The target is the CFEM domain of the effector CFEM8 from Marssonina brunnea f. sp. multigermtubi.

Target sequence: QSMDGIPTCALQCLAQAVVTGGCEASDQACQCGPAREAITAAATPCLLSACTDAADLATAASVGNGMCDKYKMGGDDAAPSPSVNTPAAAAPYPT

Starting minibinder sequence: NNQIEMAKLLAGMSRRERRIVMKLEAIKMIRHYARKNPGLSRRIRRRAARFISELRELIRRTINQ

Folding the sequences together gives this model.
């Protein structure tokens, strides 16, 4: 598998969408908060153009949603959930 | 509040059901984008329709396994 589970076609689209939404790359509060809709709207046409498979688009959306779901559940601490916060090698459940 | 609801929903689903939900959410994303942007080029509209069709077929295959 890829290291982060995001298809190669989606990586640049997501990075550009974050910039377009006005968030810094490391600012999850921004990306998962007020700018989330704008980021999604900016990413959608790029993904439609760059990815040839609809499954890749669905995977990219799922990984992005999962990151925000984890952040909102209490990702401000380093280890509030040991099974998810530090997935050494076995994290098949969220994927 | 909404994050707890999503976590409870996901925890109650099998892997198969989660794959279906992933694809349904992608369809919703594409439809929402198209609704908000009625002036889309013909090329983008066709790709959006094609992707929705492919996602629905993938869901159907997952249900039939």

Every structure and effect on binding described here came from computation, not experiment.

## Candidate 1: Lys28Glu and Glu54Gln

With Lys28Glu in binder helix 2 and Glu54Gln in helix 3, predicted binding was stronger, and this candidate became the running best. Position 28 had no stable target contact before or after. Gln54 lay against target Ala54, as the glutamate had, and added a hydrogen bond to its backbone. An amide can donate a hydrogen bond where a carboxylate cannot, a plausible source of the gain, although the mutations were not tested separately.

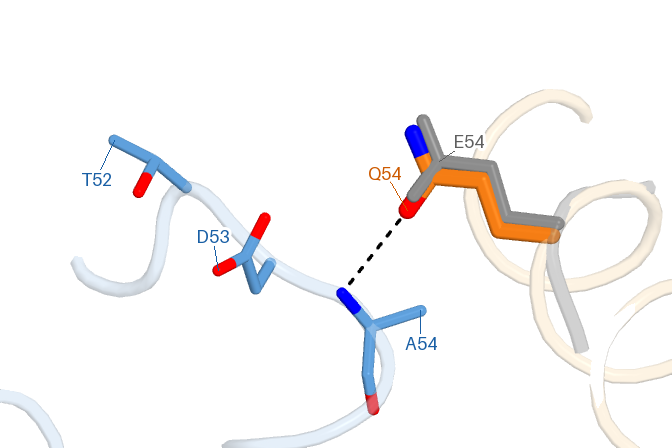
Glu54Gln beside target Thr52, Asp53 and Ala54, with the old side chain gray, the new one orange and target residues blue. Dashes in these pictures mark polar contacts in a single prediction; the text follows the consensus of the predictions, so the two can differ.

## Candidate 2: Met6Leu and Ile44Glu

Met6Leu in helix 1 and Ile44Glu in helix 3 were strongly disfavored by the calculation and were dropped. Binder Met6 had rested on target Tyr93, while Ile44 had grazed target Pro45, Leu48 and Ser49. The mutant could not be placed reliably. A charge beside that largely nonpolar patch may have been costly, but either mutation could have been responsible.

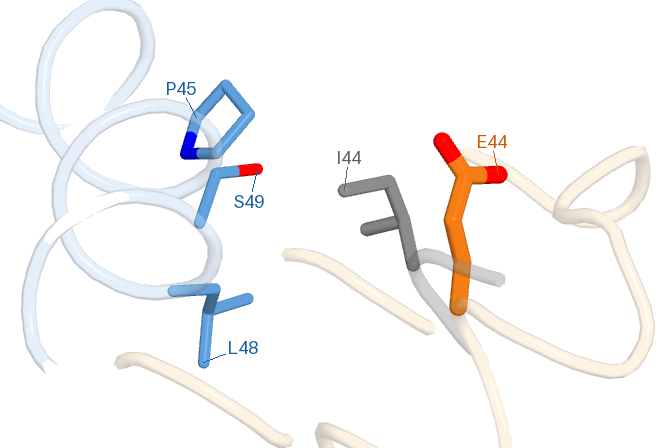
Ile44Glu with target Pro45, Leu48 and Ser49.

## Candidate 3: Met6Phe and His32Leu

Pairing Met6Phe with His32Leu in helix 2 scored far below the running best. Binder Met6 and His32 had touched target Tyr93 and Pro94, respectively, and without them the binding mode was uncertain. Both replacements were hydrophobic, which suggests that nonpolar character alone was not enough beside these target rings.

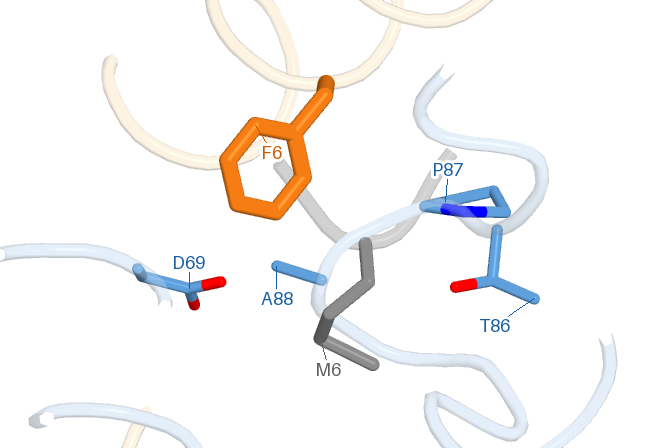
Met6Phe with target Asp69, Thr86, Pro87 and Ala88, the old binder overlaid on the new pose.

## Candidate 4: Leu10Lys

Leu10Lys in helix 1 was predicted to be helpful and was carried forward. The leucine had no lasting target partner, whereas the lysine formed a salt bridge with target Asp69. Binder Met22 also gained contact with target Ala58. The benefit belonged to this single mutation, most likely because a long, positively charged side chain could reach an acidic group that leucine could not use.

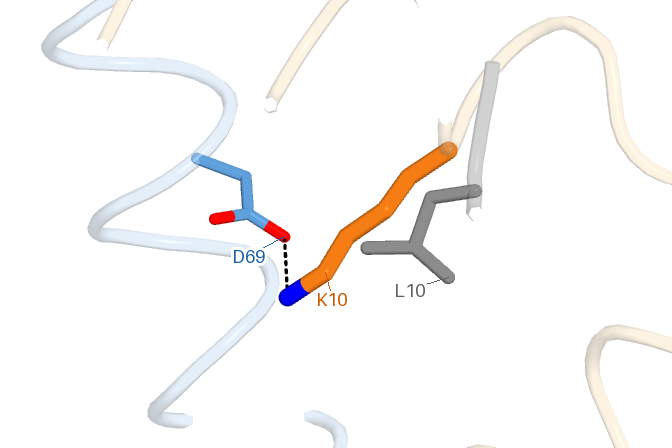
Leu10Lys with target Asp69.

## Candidate 5: Gln54Tyr

Predicted binding was much weaker with Gln54Tyr, so the glutamine stayed. It had both touched target Ala54 and hydrogen-bonded to its backbone, while the tyrosine variant gave no dependable complex. A bulky, rigid ring probably could not reproduce the fit of a slender amide so near the target's main chain.

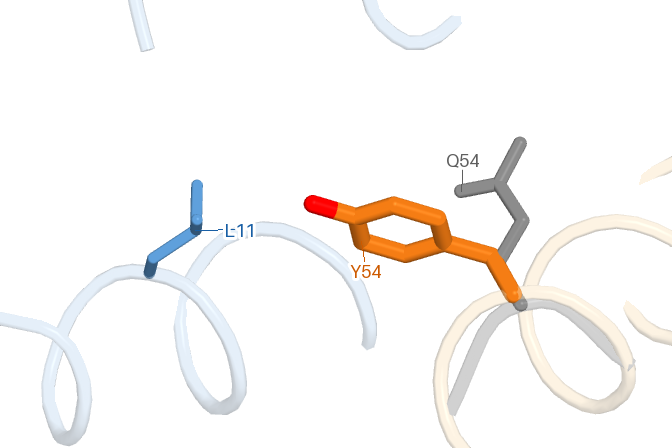
Gln54Tyr with target Leu11, the old binder overlaid on the new pose.

## Candidate 6: Gln54Thr

Gln54Thr scored below the running best and was set aside. Threonine still touched target Ala54 but lost the backbone hydrogen bond, perhaps being too short to reach. Binder Met29 exchanged target Ala61 for Thr44 and Pro92, and binder Tyr33 and Leu58 lost target Ala41 and Ala55, respectively. Being polar and neutral was apparently not sufficient here.

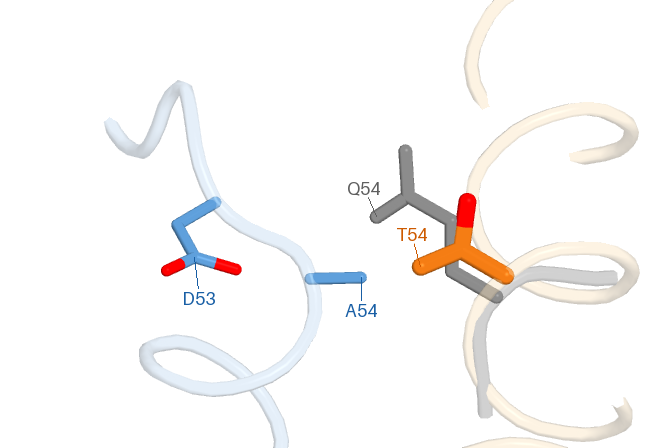
Gln54Thr with target Asp53 and Ala54.

## Candidate 7: Lys36Arg

Lys36Arg in helix 2 was predicted to be harmless but no better, and was not kept. The lysine had only brushed target Glu37, whereas arginine made a salt bridge with it. Binder Gln3 gained a hydrogen bond to target Arg36, and binder Ile4 met target Pro94 and Thr95. However, binder Met22, Tyr33 and Leu58 parted from target Ala58, Ala41 and Ala55, respectively, so gains and losses may have cancelled.

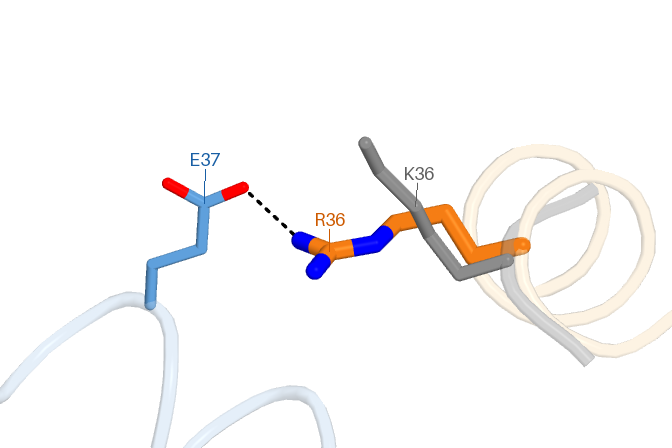
Lys36Arg with target Glu37.

## Candidate 8: Gln3Glu and Arg50Asn

Together, Gln3Glu in helix 1 and Arg50Asn in helix 3 were expected to hurt slightly, leaving the running best unchanged. Gln3 had leaned on target Lys72 and Arg50 had skimmed target Thr52, but neither replacement held a contact. In particular, the new glutamate did not pair with the target lysine, despite their opposite charges. Binder Met29 also traded target Ala61 for Thr44, and binder Tyr33 and Leu58 lost contact with target Ala41 and Ala55.

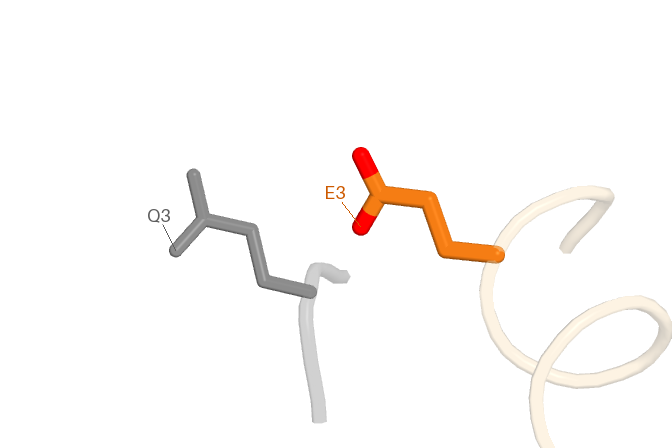
Gln3Glu, the old binder overlaid on the new pose, with no target residue near enough to draw.

## Candidate 9: Leu55Met

The calculation strongly disfavored Leu55Met in helix 3, and leucine was retained. It had sat against target Ala54, and with methionine the binder's placement became unreliable. Although this swap is usually considered conservative, branched leucine may have fitted the small alanine, or supported the binder's own helices, better than a flexible, unbranched chain.

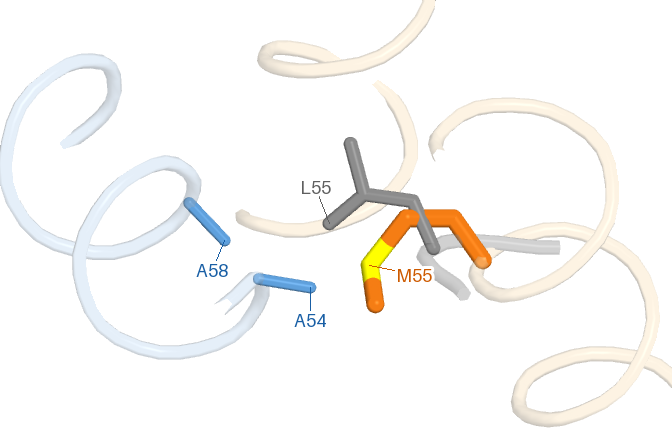
Leu55Met with target Ala54 and Ala58.

## Candidate 10: Met22Ser and Ala26Trp

Met22Ser and Ala26Trp, both in helix 2, were predicted to be very harmful and were discarded. Met22 had covered target Ala58, Thr59 and Ser62, and Ala26 had also met target Ala58. No trustworthy arrangement emerged for the mutant. Facing alanines let helices approach closely, so tryptophan plausibly lacked room, though its effect was not separated from the loss of methionine.

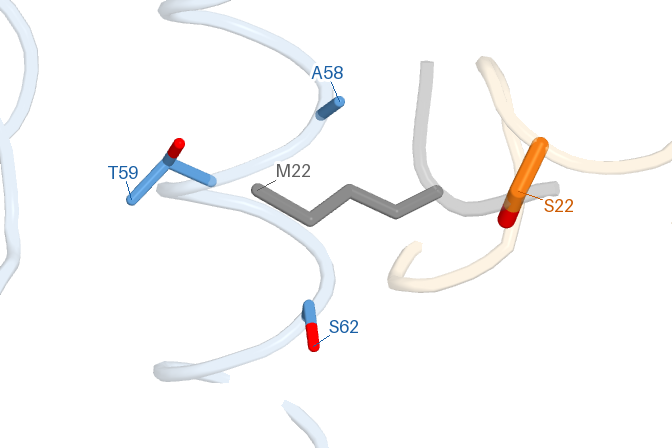
Met22Ser with target Ala58, Thr59 and Ser62.

## Candidate 11: Ala26Leu and Ile30Asn

Ala26Leu with Ile30Asn, a turn apart on helix 2, scored far below the running best. Ala26 had adjoined target Ala58, and Ile30 had nestled against target Leu48 and Leu57. The new complex was too uncertain to interpret. Leucine may have crowded a tight spot, or asparagine may have brought a polar amide against side chains that offered it no hydrogen bonds.

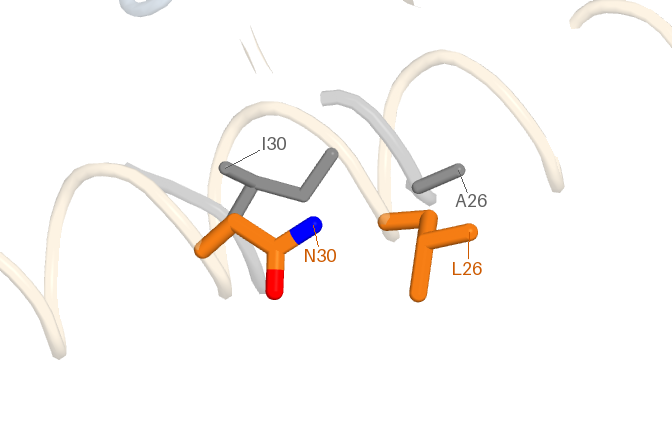
Ile30Asn and Ala26Leu, the old binder overlaid on the new pose, with no target residue near enough to draw.

## Candidate 12: Tyr33Ile

Tyr33Ile in helix 2 made predicted binding much weaker and was rejected. The tyrosine had spread across target Ala41, Thr44 and Pro45, and the isoleucine variant found no well-defined position. A short, branched side chain probably could not span that stretch of target helix as the broad ring had.

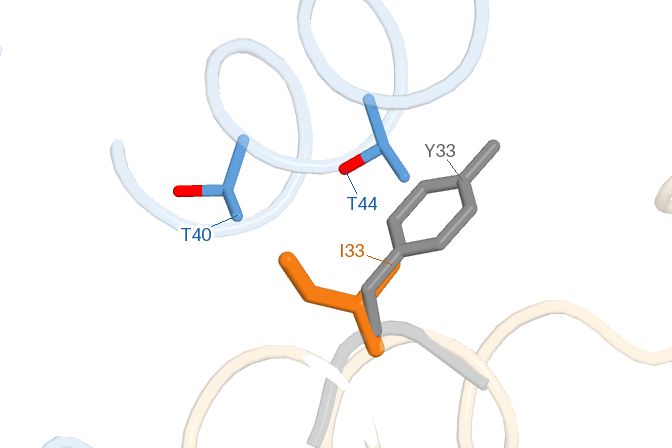
Tyr33Ile with target Thr40 and Thr44, the old binder overlaid on the new pose.

## Candidate 13: Ala11Arg and Ile30Arg

Ala11Arg in helix 1, combined with Ile30Arg, was expected to hurt badly and was not adopted. Ala11 had no regular target partner, whereas Ile30 had contacted target Leu48 and Leu57. How the mutant would dock was unresolved. As with asparagine, a polar group facing those leucines was a likely problem, although position 30 was never changed alone.

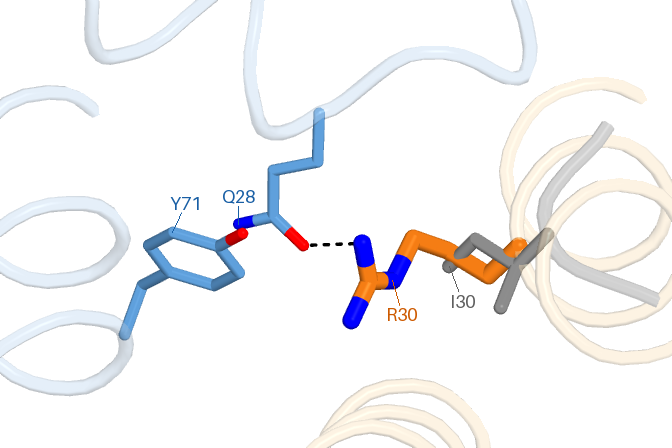
Ile30Arg with target Gln28 and Tyr71, the old binder overlaid on the new pose.

## Candidate 14: Lys8Phe and Arg47Met

The candidate carrying Lys8Phe in helix 1 and Arg47Met in helix 3 scored far below the running best. Lys8 had made no persistent target contact, but Arg47 had lain along target Leu48 and hydrogen-bonded to the backbone of target Leu48 and Cys51. The mutant lacked a credible binding mode. Methionine cannot donate such bonds, which may have mattered, though harm from the phenylalanine could not be excluded.

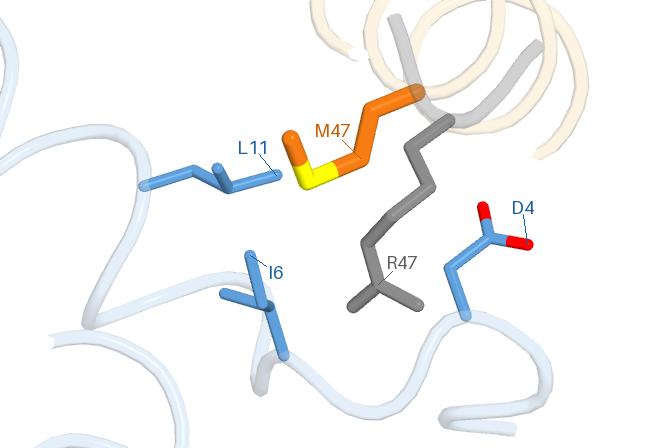
Arg47Met with target Asp4, Ile6 and Leu11, the old binder overlaid on the new pose.

## Candidate 15: Met22Ala and Phe51Lys

Met22Ala in helix 2 and Phe51Lys in helix 3 were favored by the calculation, and both entered the running best. Ala22 kept target Ala58 but gave up Thr59 and Ser62. Lys51 preserved the phenylalanine's contacts with target Leu48, Thr52, Ala54 and Leu57, presumably through its hydrocarbon stem, but not the one with Asp53.

Elsewhere, binder Lys23 reached target Ala58, binder Met29 exchanged target Ala61 for Leu47, and binder Lys36 formed a salt bridge with target Glu37. The hydrogen bonds from binder Arg47 and Gln54 to the backbone of target Leu48 and Ala54 disappeared. These mixed changes did not clearly explain the gain, and neither mutation could be credited alone.

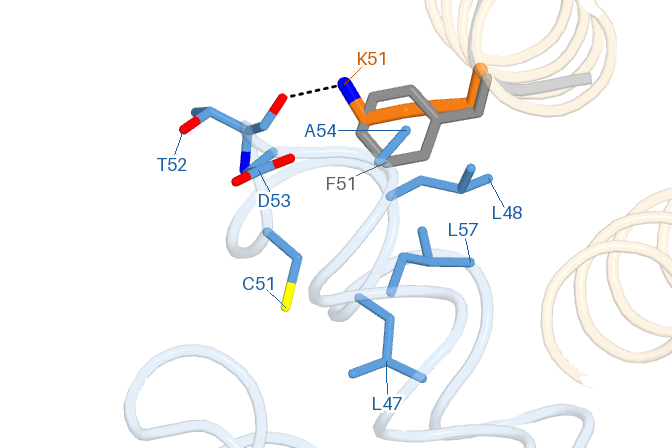
Phe51Lys with target Leu47, Leu48, Cys51, Thr52, Asp53, Ala54 and Leu57.

## Candidate 16: His32Asp and Lys51His

Predicted binding was essentially unchanged by His32Asp and Lys51His, so the running best stood. Asp32 lost the histidine's hydrogen bond to target Glu37, while His51 kept the lysine's contacts and added a hydrogen bond to the backbone of target Cys51. Binder helix 1 gained interactions with target Asp69, Lys72 and Met73, as helix 2 lost some with target Ala41, Leu47 and Ala58. The exchanges seem to have balanced.

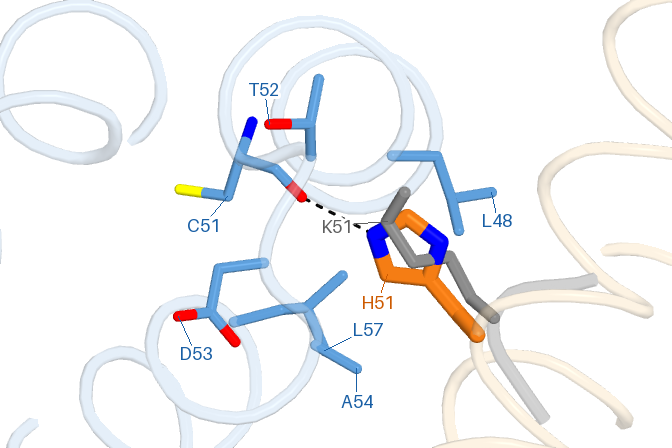
Lys51His with target Leu48, Cys51, Thr52, Asp53, Ala54 and Leu57.

## Candidate 17: Glu28Tyr and Tyr33Phe

Glu28Tyr and Tyr33Phe were predicted to be severely harmful, and neither was kept. In the running best, Glu28 touched target Tyr93, and Tyr33 lay over target Ala41, Thr44 and Pro45. The mutant could not be positioned with confidence. Added bulk at 28 or the missing hydroxyl at 33 might have mattered, but Tyr33 had shown no hydrogen bond to the target, so the contacts left the cause open.

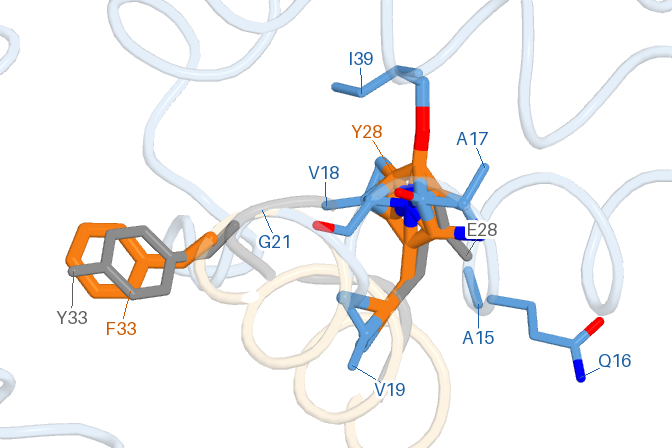
Glu28Tyr and Tyr33Phe with target Ala15 to Val19, Gly21 and Ile39, the old binder overlaid on the new pose.

## Candidate 18: Met29Tyr and Leu55Met

Combining Met29Tyr in helix 2 with Leu55Met scored far below the running best. Met29 had contacted target Thr40, Leu47 and Pro92, and Leu55 had met target Ala54. The mutant's orientation was doubtful. Because Leu55Met alone had already been strongly disfavored, this result said little about tyrosine at position 29.

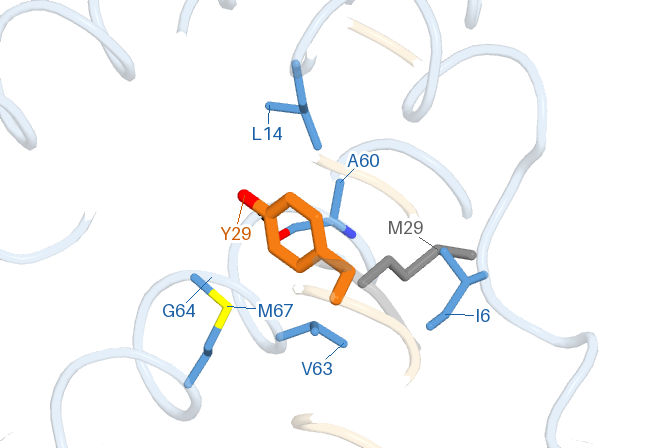
Met29Tyr with target Ile6, Leu14, Ala60, Val63, Gly64 and Met67, the old binder overlaid on the new pose.

## The overall best and what the predictions favor

Candidate 15 was the overall best, carrying Leu10Lys, Met22Ala, Lys28Glu, Phe51Lys and Glu54Gln. It scored far above the starting design, and its interface was predicted with moderate confidence.

Final sequence: NNQIEMAKLKAGMSRRERRIVAKLEAIEMIRHYARKNPGLSRRIRRRAARKISQLRELIRRTINQ

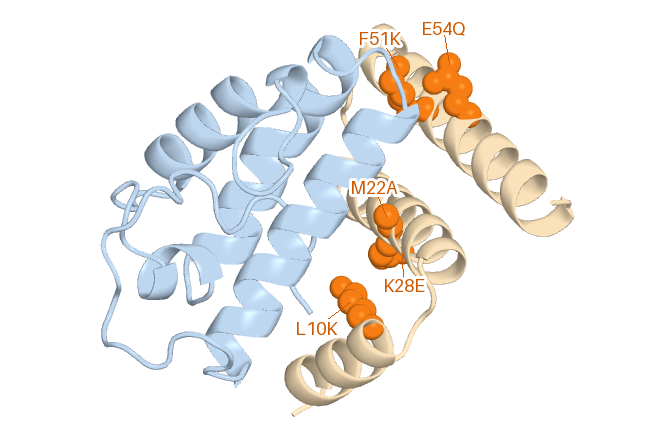
The final complex, with the target pale blue, the binder pale orange and side chains that differ from the start as orange spheres.

The predictions favor a closely fitted nonpolar center on binder helices 2 and 3. Single mutations support tyrosine at 33, over target Ala41, Thr44 and Pro45, and leucine at 55, against target Ala54. Paired mutations suggest, less firmly, a small residue at 26, a hydrophobic one at 30 and arginine at 47, around target Leu48, Leu57 and Ala58. Binder Met29 also belongs to this center, though its requirements remain unclear. Position 22 can be as small as alanine, and 51 need not be aromatic.

Around that center, the predictions favor polar side chains long enough to reach a partner: lysine at binder position 10 for target Asp69, and glutamine over threonine or tyrosine at binder position 54. Either lysine or arginine at 36 can pair with target Glu37. The binder changes to avoid are isoleucine at 33, methionine at 55 and tyrosine at 54, and probably also bulk at 26 and polar or charged groups at 30.